# Designing a minibinder for 50S ribosomal protein L29

The target is 50S ribosomal protein L29 from Nitrososphaerota.

Target sequence: MKKINKLQKQLESVKTELGRLLQFRETSALKKFKRQLEGEKSNILSEIKKSTQTKAEKEKQRQQKRTVANRNRSSKNKRVWNYVKSIQKNYYPKKPLKEIRTSLRKHRQGLDNDVSDVAWRNPSP

Starting binder sequence: PSRRELRADAREIGEALVQAFDRAKKTGKSVDTYLRAADEFAKDFPGFESIFRKAMRRMRRIGAA

Here is the predicted structure of the unmutated complex.
């Protein structure tokens, strides 16, 4: 691809210049300039990596992100239901878990405050 | 290091600075850092300041294009 060939030419230019600079006595100015060239090299390598990623690799990465997101969502849901069970046990033993969960959602959204705030704000640990 | 070796070193550094400036200009990146670097290198190579002043003139010409 024409874009990647241009990036590779730029990379070789930066590598050549870094090579010239390695043989010189270190000064503050030289150290700073070398850091700038190393940063440029890293940026070019990143652009080359982006240009060479395949559709399969991008789809695999997307599926991995989706899997992690689903696991985190499931773990969050488990914590919410454990909390709802704790509220039922301690404050509303005869109220169905669904109703407690709905009231908690409404309370957090600010849509309704008819459930006791003490139970929602200060749950048992 | 001999005076001849120091002059060669200064020329190579000056050329590297010009090439870095040219690449930064072509990719729309900041170029001022290379002018400042040339000024600092001139301080590190007493007696060879003209080499870095020439490099700075080359950079300004590229930047004006």
């Amino acid at each position: 691809m024409k874009k990647i060939n241009k990036l590779q030419k730029q990379l070789e230019s930066v590598k050549t210049e870094l090579g010239r600079l390695l043989q010189f006595r270190e000064t503050s100015a030289l150290k700073k300039f070398k850091r700038q060239l190393e940063g440029e090299k890293s940026n070019i390598l990143s652009e080359i990596k982006k240009s060479t990623q395949t559709k399969a690799e991008k789809e695999k990465q997307r599926q991995q992100k989706r899997t992690v997101a689903n696991r985190n969502r499931s773990s969050k849901n488990k914590r919410v239901w454990n909390y709802v069970k704790s509220i039922q046990k301690n404050y509303y033993p005869k109220k169905p878990l669904k109703e407690i969960r709905t009231s908690l959602r409404k309370h957090r959204q600010g849509l309704d405050n008819d459930v006791s705030d003490v139970a929602w704000r200060n749950p048992s640990p | 290091p001999s005076r001849r070796e120091l002059r060669a070193d200064a020329r190579e550094i000056g050329e590297a600075l010009v090439q870095a400036f040219d690449r930064a200009k072509k990719t729309g990146k900041s170029v001022d850092t290379y002018l400042r670097a040339a000024d600092e290198f001139a301080k590190d190579f007493p007696g060879f300041e003209s080499i870095f002043r020439k490099a700075m003139r080359r950079m300004r010409r590229i930047g004006a294009a």

All structures and binding outcomes here are computed predictions, and none has been measured in an experiment.

## Binder R23 and the third helix

What does R23Y, in the binder's first helix, do to the starting design?

Result: The variant is a poorer predicted binder. Binder R23 forms salt bridges with target E17 and E40, hydrogen-bonds to S13 and rests against V14. Tyrosine has no positive charge to offer the glutamates, and the variant cannot be placed reliably on the target. The start remains the parent sequence, meaning the best design so far, on which each variant is built.

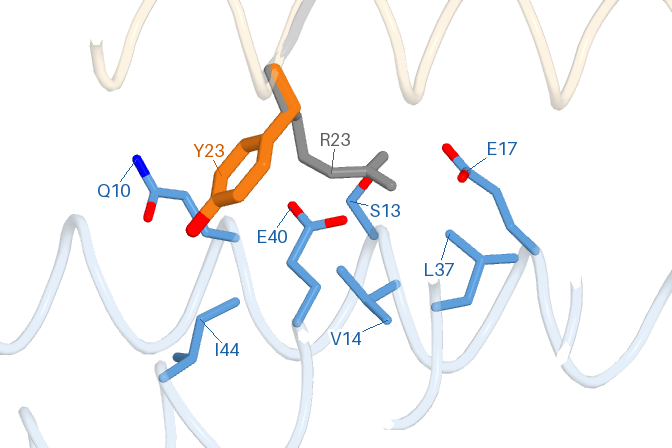
R23Y is overlaid on the parent's pose, with the old side chain gray, the new one orange and target residues, including S13, E17 and E40, blue. The close-ups each come from a single predicted structure, whose polar contacts are dashed; some don't hold up in repeat predictions, and the text doesn't count them.

How does G63D, in the third helix, compare with the parent sequence?

Result: The swap is predicted to be harmless, but brings no gain and is not kept. Neither glycine nor aspartate makes a lasting contact with the target from here.

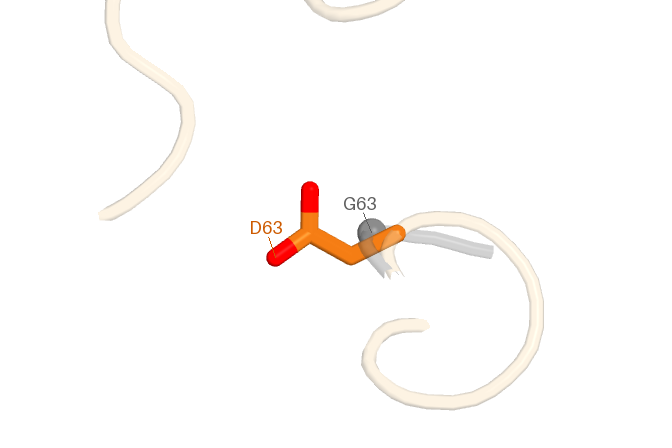
G63D is shown, with no target residue near enough to draw.

What happens with R23H?

Result: Histidine is predicted to be harmful, and no dependable binding arrangement emerges. Shorter than arginine and mostly uncharged at neutral pH, it is probably unable to bridge target E17 and E40.

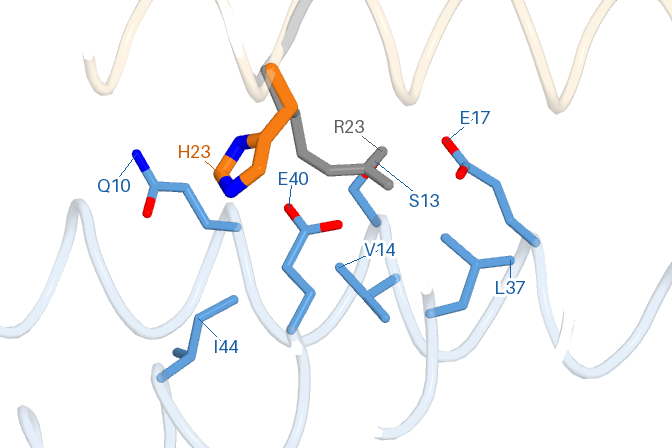
R23H is overlaid on the parent's pose near target S13, V14, E17 and E40.

How does R23N/Y34L, which alters the first and second helices, fare?

Result: This is a poorer predicted binder, and its placement is uncertain. Asparagine removes the charge at binder position 23, while leucine replaces a ring that lies against target F33. With both changed together, neither swap can be assigned the loss.

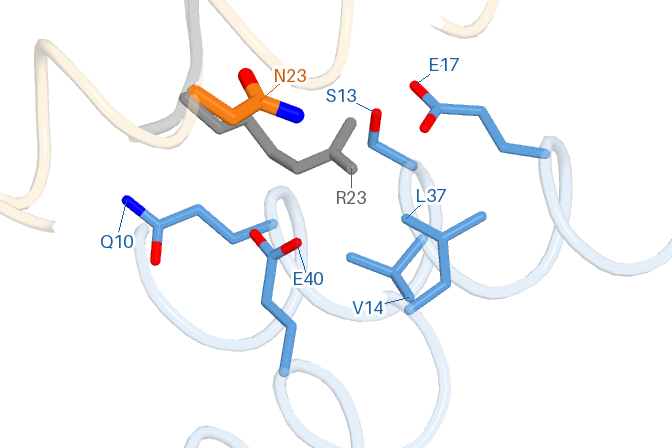
R23N is overlaid on the parent's pose beside target S13, E17 and E40.

What is the effect of R23L/E40M?

Result: The pair is predicted to be harmful, leaving no well-defined complex. Binder E40 only grazes target A29 and K32 in the parent sequence, whereas leucine cannot reproduce any of binder R23's polar bonds. Losing arginine is the likelier cause, in line with the single swaps there, although E40M is not tested alone.

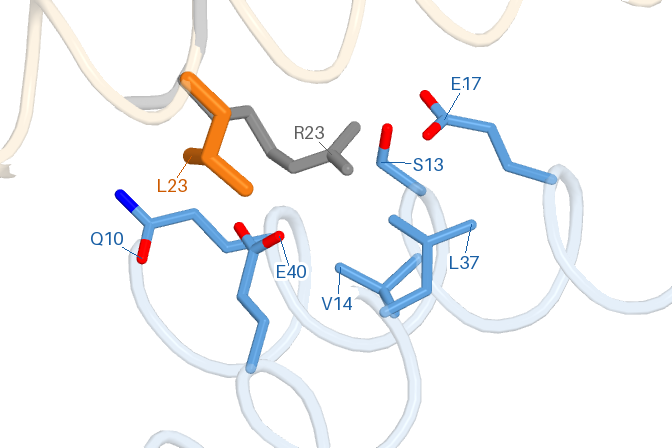
R23L is overlaid on the parent's pose near target V14, E17, L37 and E40.

## The nonpolar patch and the edge near target Q10

What follows from F41Y, which adds a hydroxyl group in the second helix?

Result: The variant is a poorer predicted binder. Binder F41 nestles against target A29, L30 and F33, all nonpolar. A hydroxyl may crowd this patch or lack a hydrogen-bond partner, but the modelled complex is too uncertain to tell.

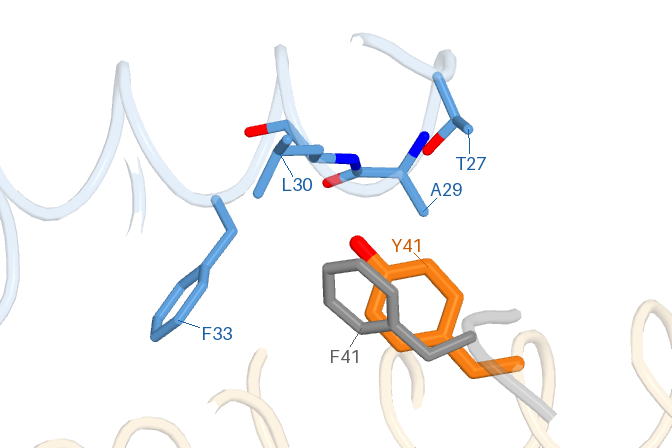
F41Y is overlaid on the parent's pose with target T27, A29, L30 and F33.

How does the first helix respond to I13L?

Result: Leucine is predicted to be harmless. It keeps isoleucine's contact with target F24 and also reaches L30 and F33. Binder E12 trades target F24 for a salt bridge with R20, and binder E40 settles against target A29. These contacts bring no net advantage, so I13 stays.

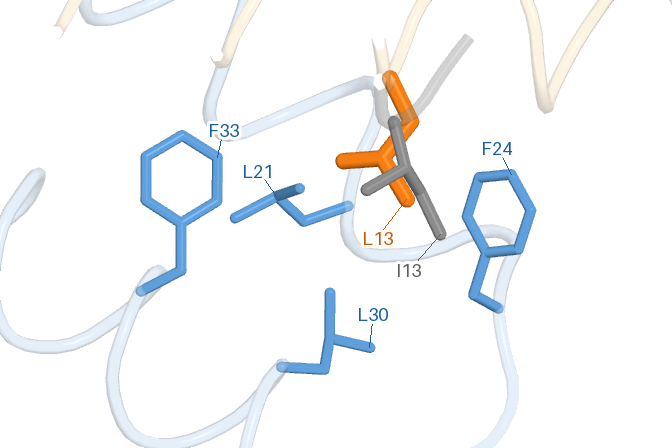
I13L is shown with target L21, F24, L30 and F33.

What does T27N/K54R do?

Result: It gives a better predicted binder and becomes the parent sequence. In the first helix, binder T27 only brushes target Q10, while N27 hydrogen-bonds to it. Binder position 54, in the third helix, has no persistent target contact before or after. The new bond is a plausible explanation, though the two swaps are not separated.

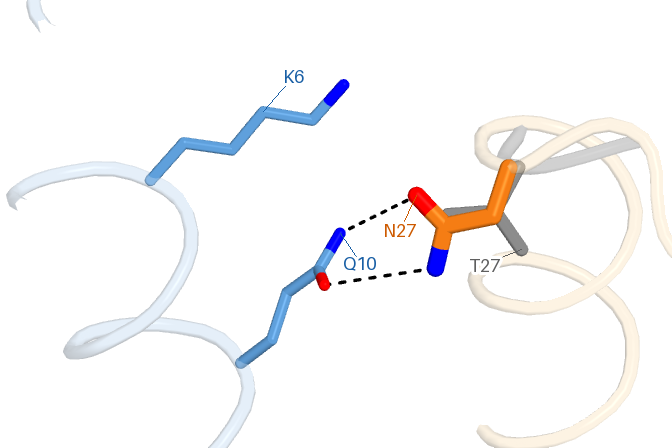
Binder swap T27N is shown near target K6 and Q10.

How does I13Y compare with this parent sequence?

Result: The variant is a much poorer predicted binder, with no reliable placement. Binder I13 sits against target F24. Since leucine is tolerated here, tyrosine's larger ring or polar tip may be the difficulty.

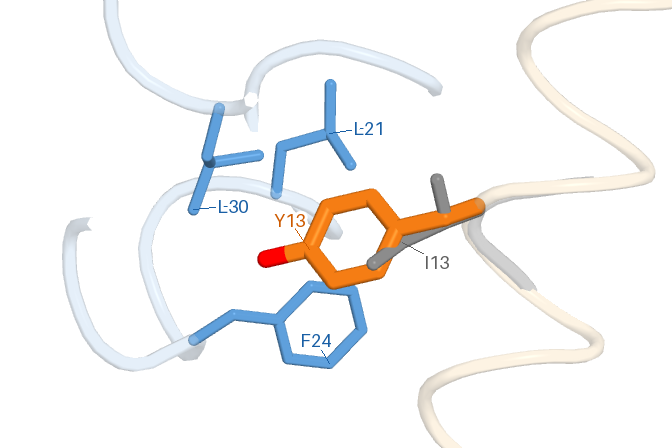
I13Y is overlaid on the parent's pose beside target L21, F24 and L30.

What happens when N27L replaces an amide with a nonpolar side chain?

Result: The swap is predicted to be helpful and is carried forward. Binder position 27 gives up its hydrogen bond to target Q10 and leans on target I44 instead. Elsewhere, binder T33 gains packing against target Q36, and binder A16 loses touch with target E17. Covering nonpolar I44 may be worth more, in this parent sequence, than a bond for which water competes.

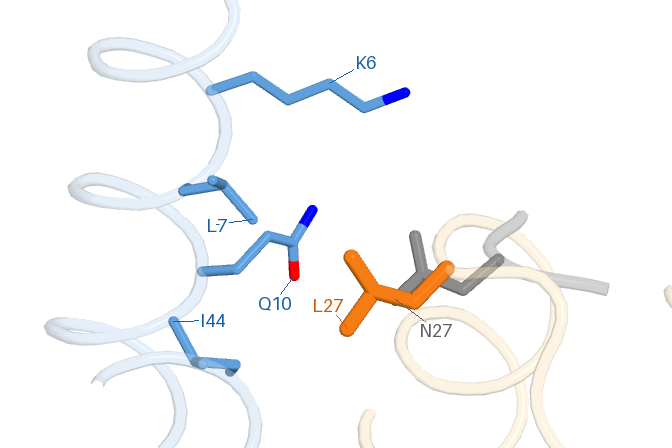
N27L is shown with target K6, L7, Q10 and I44.

## The first helix opposite target F24 and F33

What is the effect of A20N?

Result: Asparagine is predicted to be very harmful, and the binder's position becomes uncertain. Binder A20 puts a small methyl group against target F33. A larger, polar side chain probably lacks both room and bonding partners there.

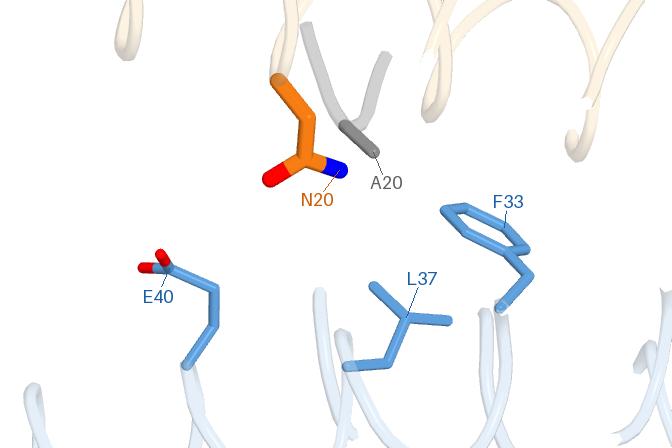
A20N is shown with target F33, L37 and E40.

How does I13S fare?

Result: This is a far poorer predicted binder, without a trustworthy modelled complex. Small, polar serine probably cannot cover target F24 as isoleucine does. Together with the leucine and tyrosine variants, this suggests that binder position 13 suits a medium-sized aliphatic side chain.

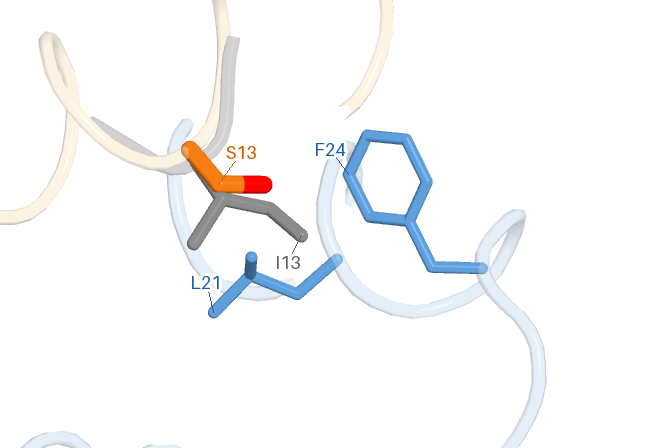
I13S is overlaid on the parent's pose near target L21 and F24.

What does A16L change?

Result: The variant is a much better predicted binder and becomes the parent sequence. Binder A16 touches only target F33, whereas L16 also reaches E17, R20 and L21. Leucine appears to fill spare room, meeting both nonpolar residues and the carbon stems of charged ones. The gain comes despite a lost salt bridge between binder E40 and target K32.

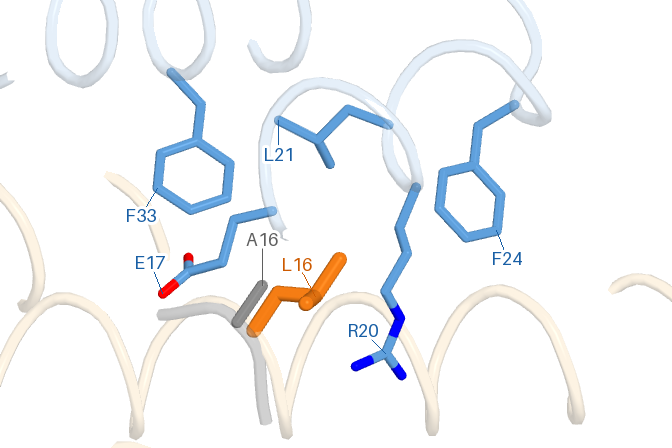
A16L is shown among target E17, R20, L21, F24 and F33.

## The target loop and the helix that follows it

How does D44L, in the binder's second helix, affect the design?

Result: It is predicted to be harmful. Binder D44 both touches and hydrogen-bonds to T27 in the target's loop, while leucine keeps only the touch. The missing bond probably matters, and new contacts from binder E12 to target Q23 and binder Y34 to target L37 do not compensate.

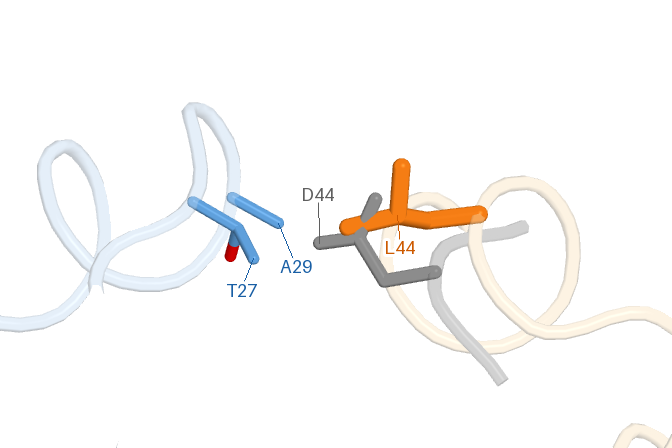
D44L is shown beside target T27 and A29.

What happens with L17F, in the first helix?

Result: A much poorer predicted binder results. Either side chain meets target F33. Binder T33 loses its packing against target Q36, while binder E40 regains the salt bridge with target K32. These contacts do not explain so large a drop, though the bulkier ring might disturb how the binder's helices sit.

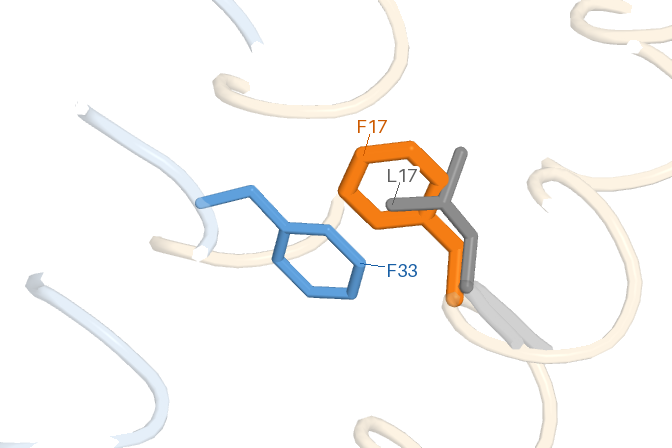
L17F is shown with target F33.

How does L27N/T33P compare with the parent sequence?

Result: The pair is predicted to be harmless, with no gain to carry forward. Binder position 27 exchanges its contact with target I44 for the hydrogen bond to Q10. Binder P33 still lies against target Q36 but loses threonine's hydrogen bond, and binder E40 pairs with target K32. Proline may be tolerated because it falls near the start of the second helix.

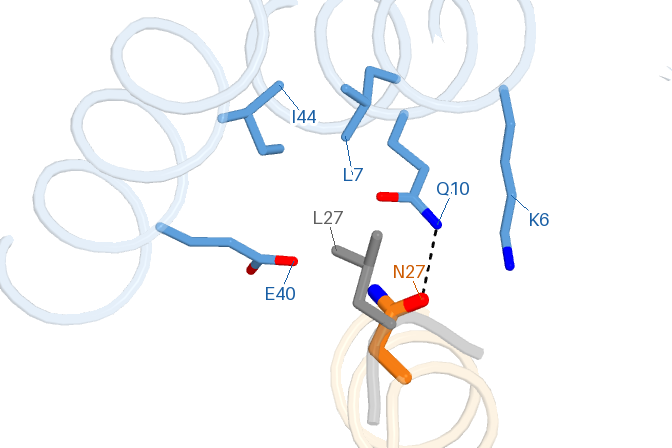
L27N is shown with target K6, L7, Q10, E40 and I44.

What is the outcome of I13F/Y34L?

Result: Together these swaps are predicted to be very harmful. Binder F13 reaches target L21 and L30 as well as F24. Binder L34 stays against target F33 and Q36 but lacks the hydrogen bond that Y34 makes to target E40 in this parent sequence. Binder T33 also loses packing against target Q36. Crowding at position 13, the lost bond or both could be responsible, since neither swap is tested alone.

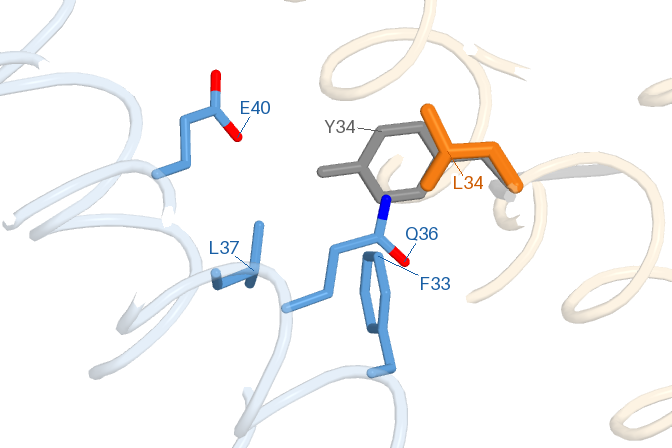
Y34L is shown with target F33, Q36, L37 and E40.

What does L27N do on its own?

Result: The swap is predicted to be harmless, and the parent sequence keeps L27. Binder N27 again bonds to target Q10 in place of the contact with I44. Binder E12 gains a hydrogen bond to target Q23, and binder E40 a salt bridge with target K32. Leucine's earlier advantage is not evident with L16 present, so it may depend on the surrounding sequence. The similar outcome of L27N/T33P suggests that T33P has little effect.

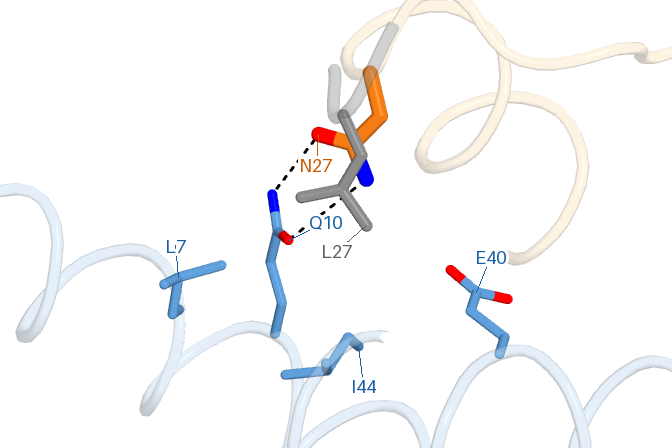
L27N is shown near target L7, Q10, E40 and I44.

## The whole interface

The best design carries A16L/T27L/K54R and is a far better predicted binder than the start, with a confidently modelled interface.

Final binder sequence: PSRRELRADAREIGELLVQAFDRAKKLGKSVDTYLRAADEFAKDFPGFESIFRRAMRRMRRIGAA

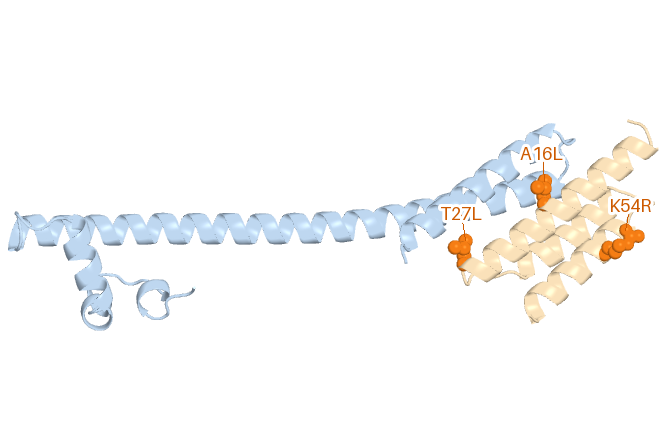
The final complex has the target in pale blue and the binder in pale orange, with the side chains of A16L/T27L/K54R as orange spheres.

The predictions favor a closely fitted nonpolar surface over target L21, F24, A29, L30 and F33. The binder supplies it with isoleucine or leucine at 13, leucine at 16 and 17, alanine at 20 and phenylalanine at 41. Size appears to matter position by position: enlarging A16 to leucine gives the largest predicted gain, while enlarging neighboring L17 to phenylalanine is very costly.

Around that core, the predictions favor matched polar groups: binder R23 between target E17 and E40, and binder D44 bonded to target T27. Binder Y34, which meets target F33 and bonds to E40, seems worth keeping, although it is only changed in paired swaps. Binder position 27 accepts leucine against target I44 or asparagine bonded to Q10, while positions 54 and 63 lie outside the steady interface.

The swaps to avoid, by these predictions, are those that remove the binder's charge at 23 or its hydrogen bond at 44, put polar groups at 13, 20 or 41, or add an aromatic ring at 17.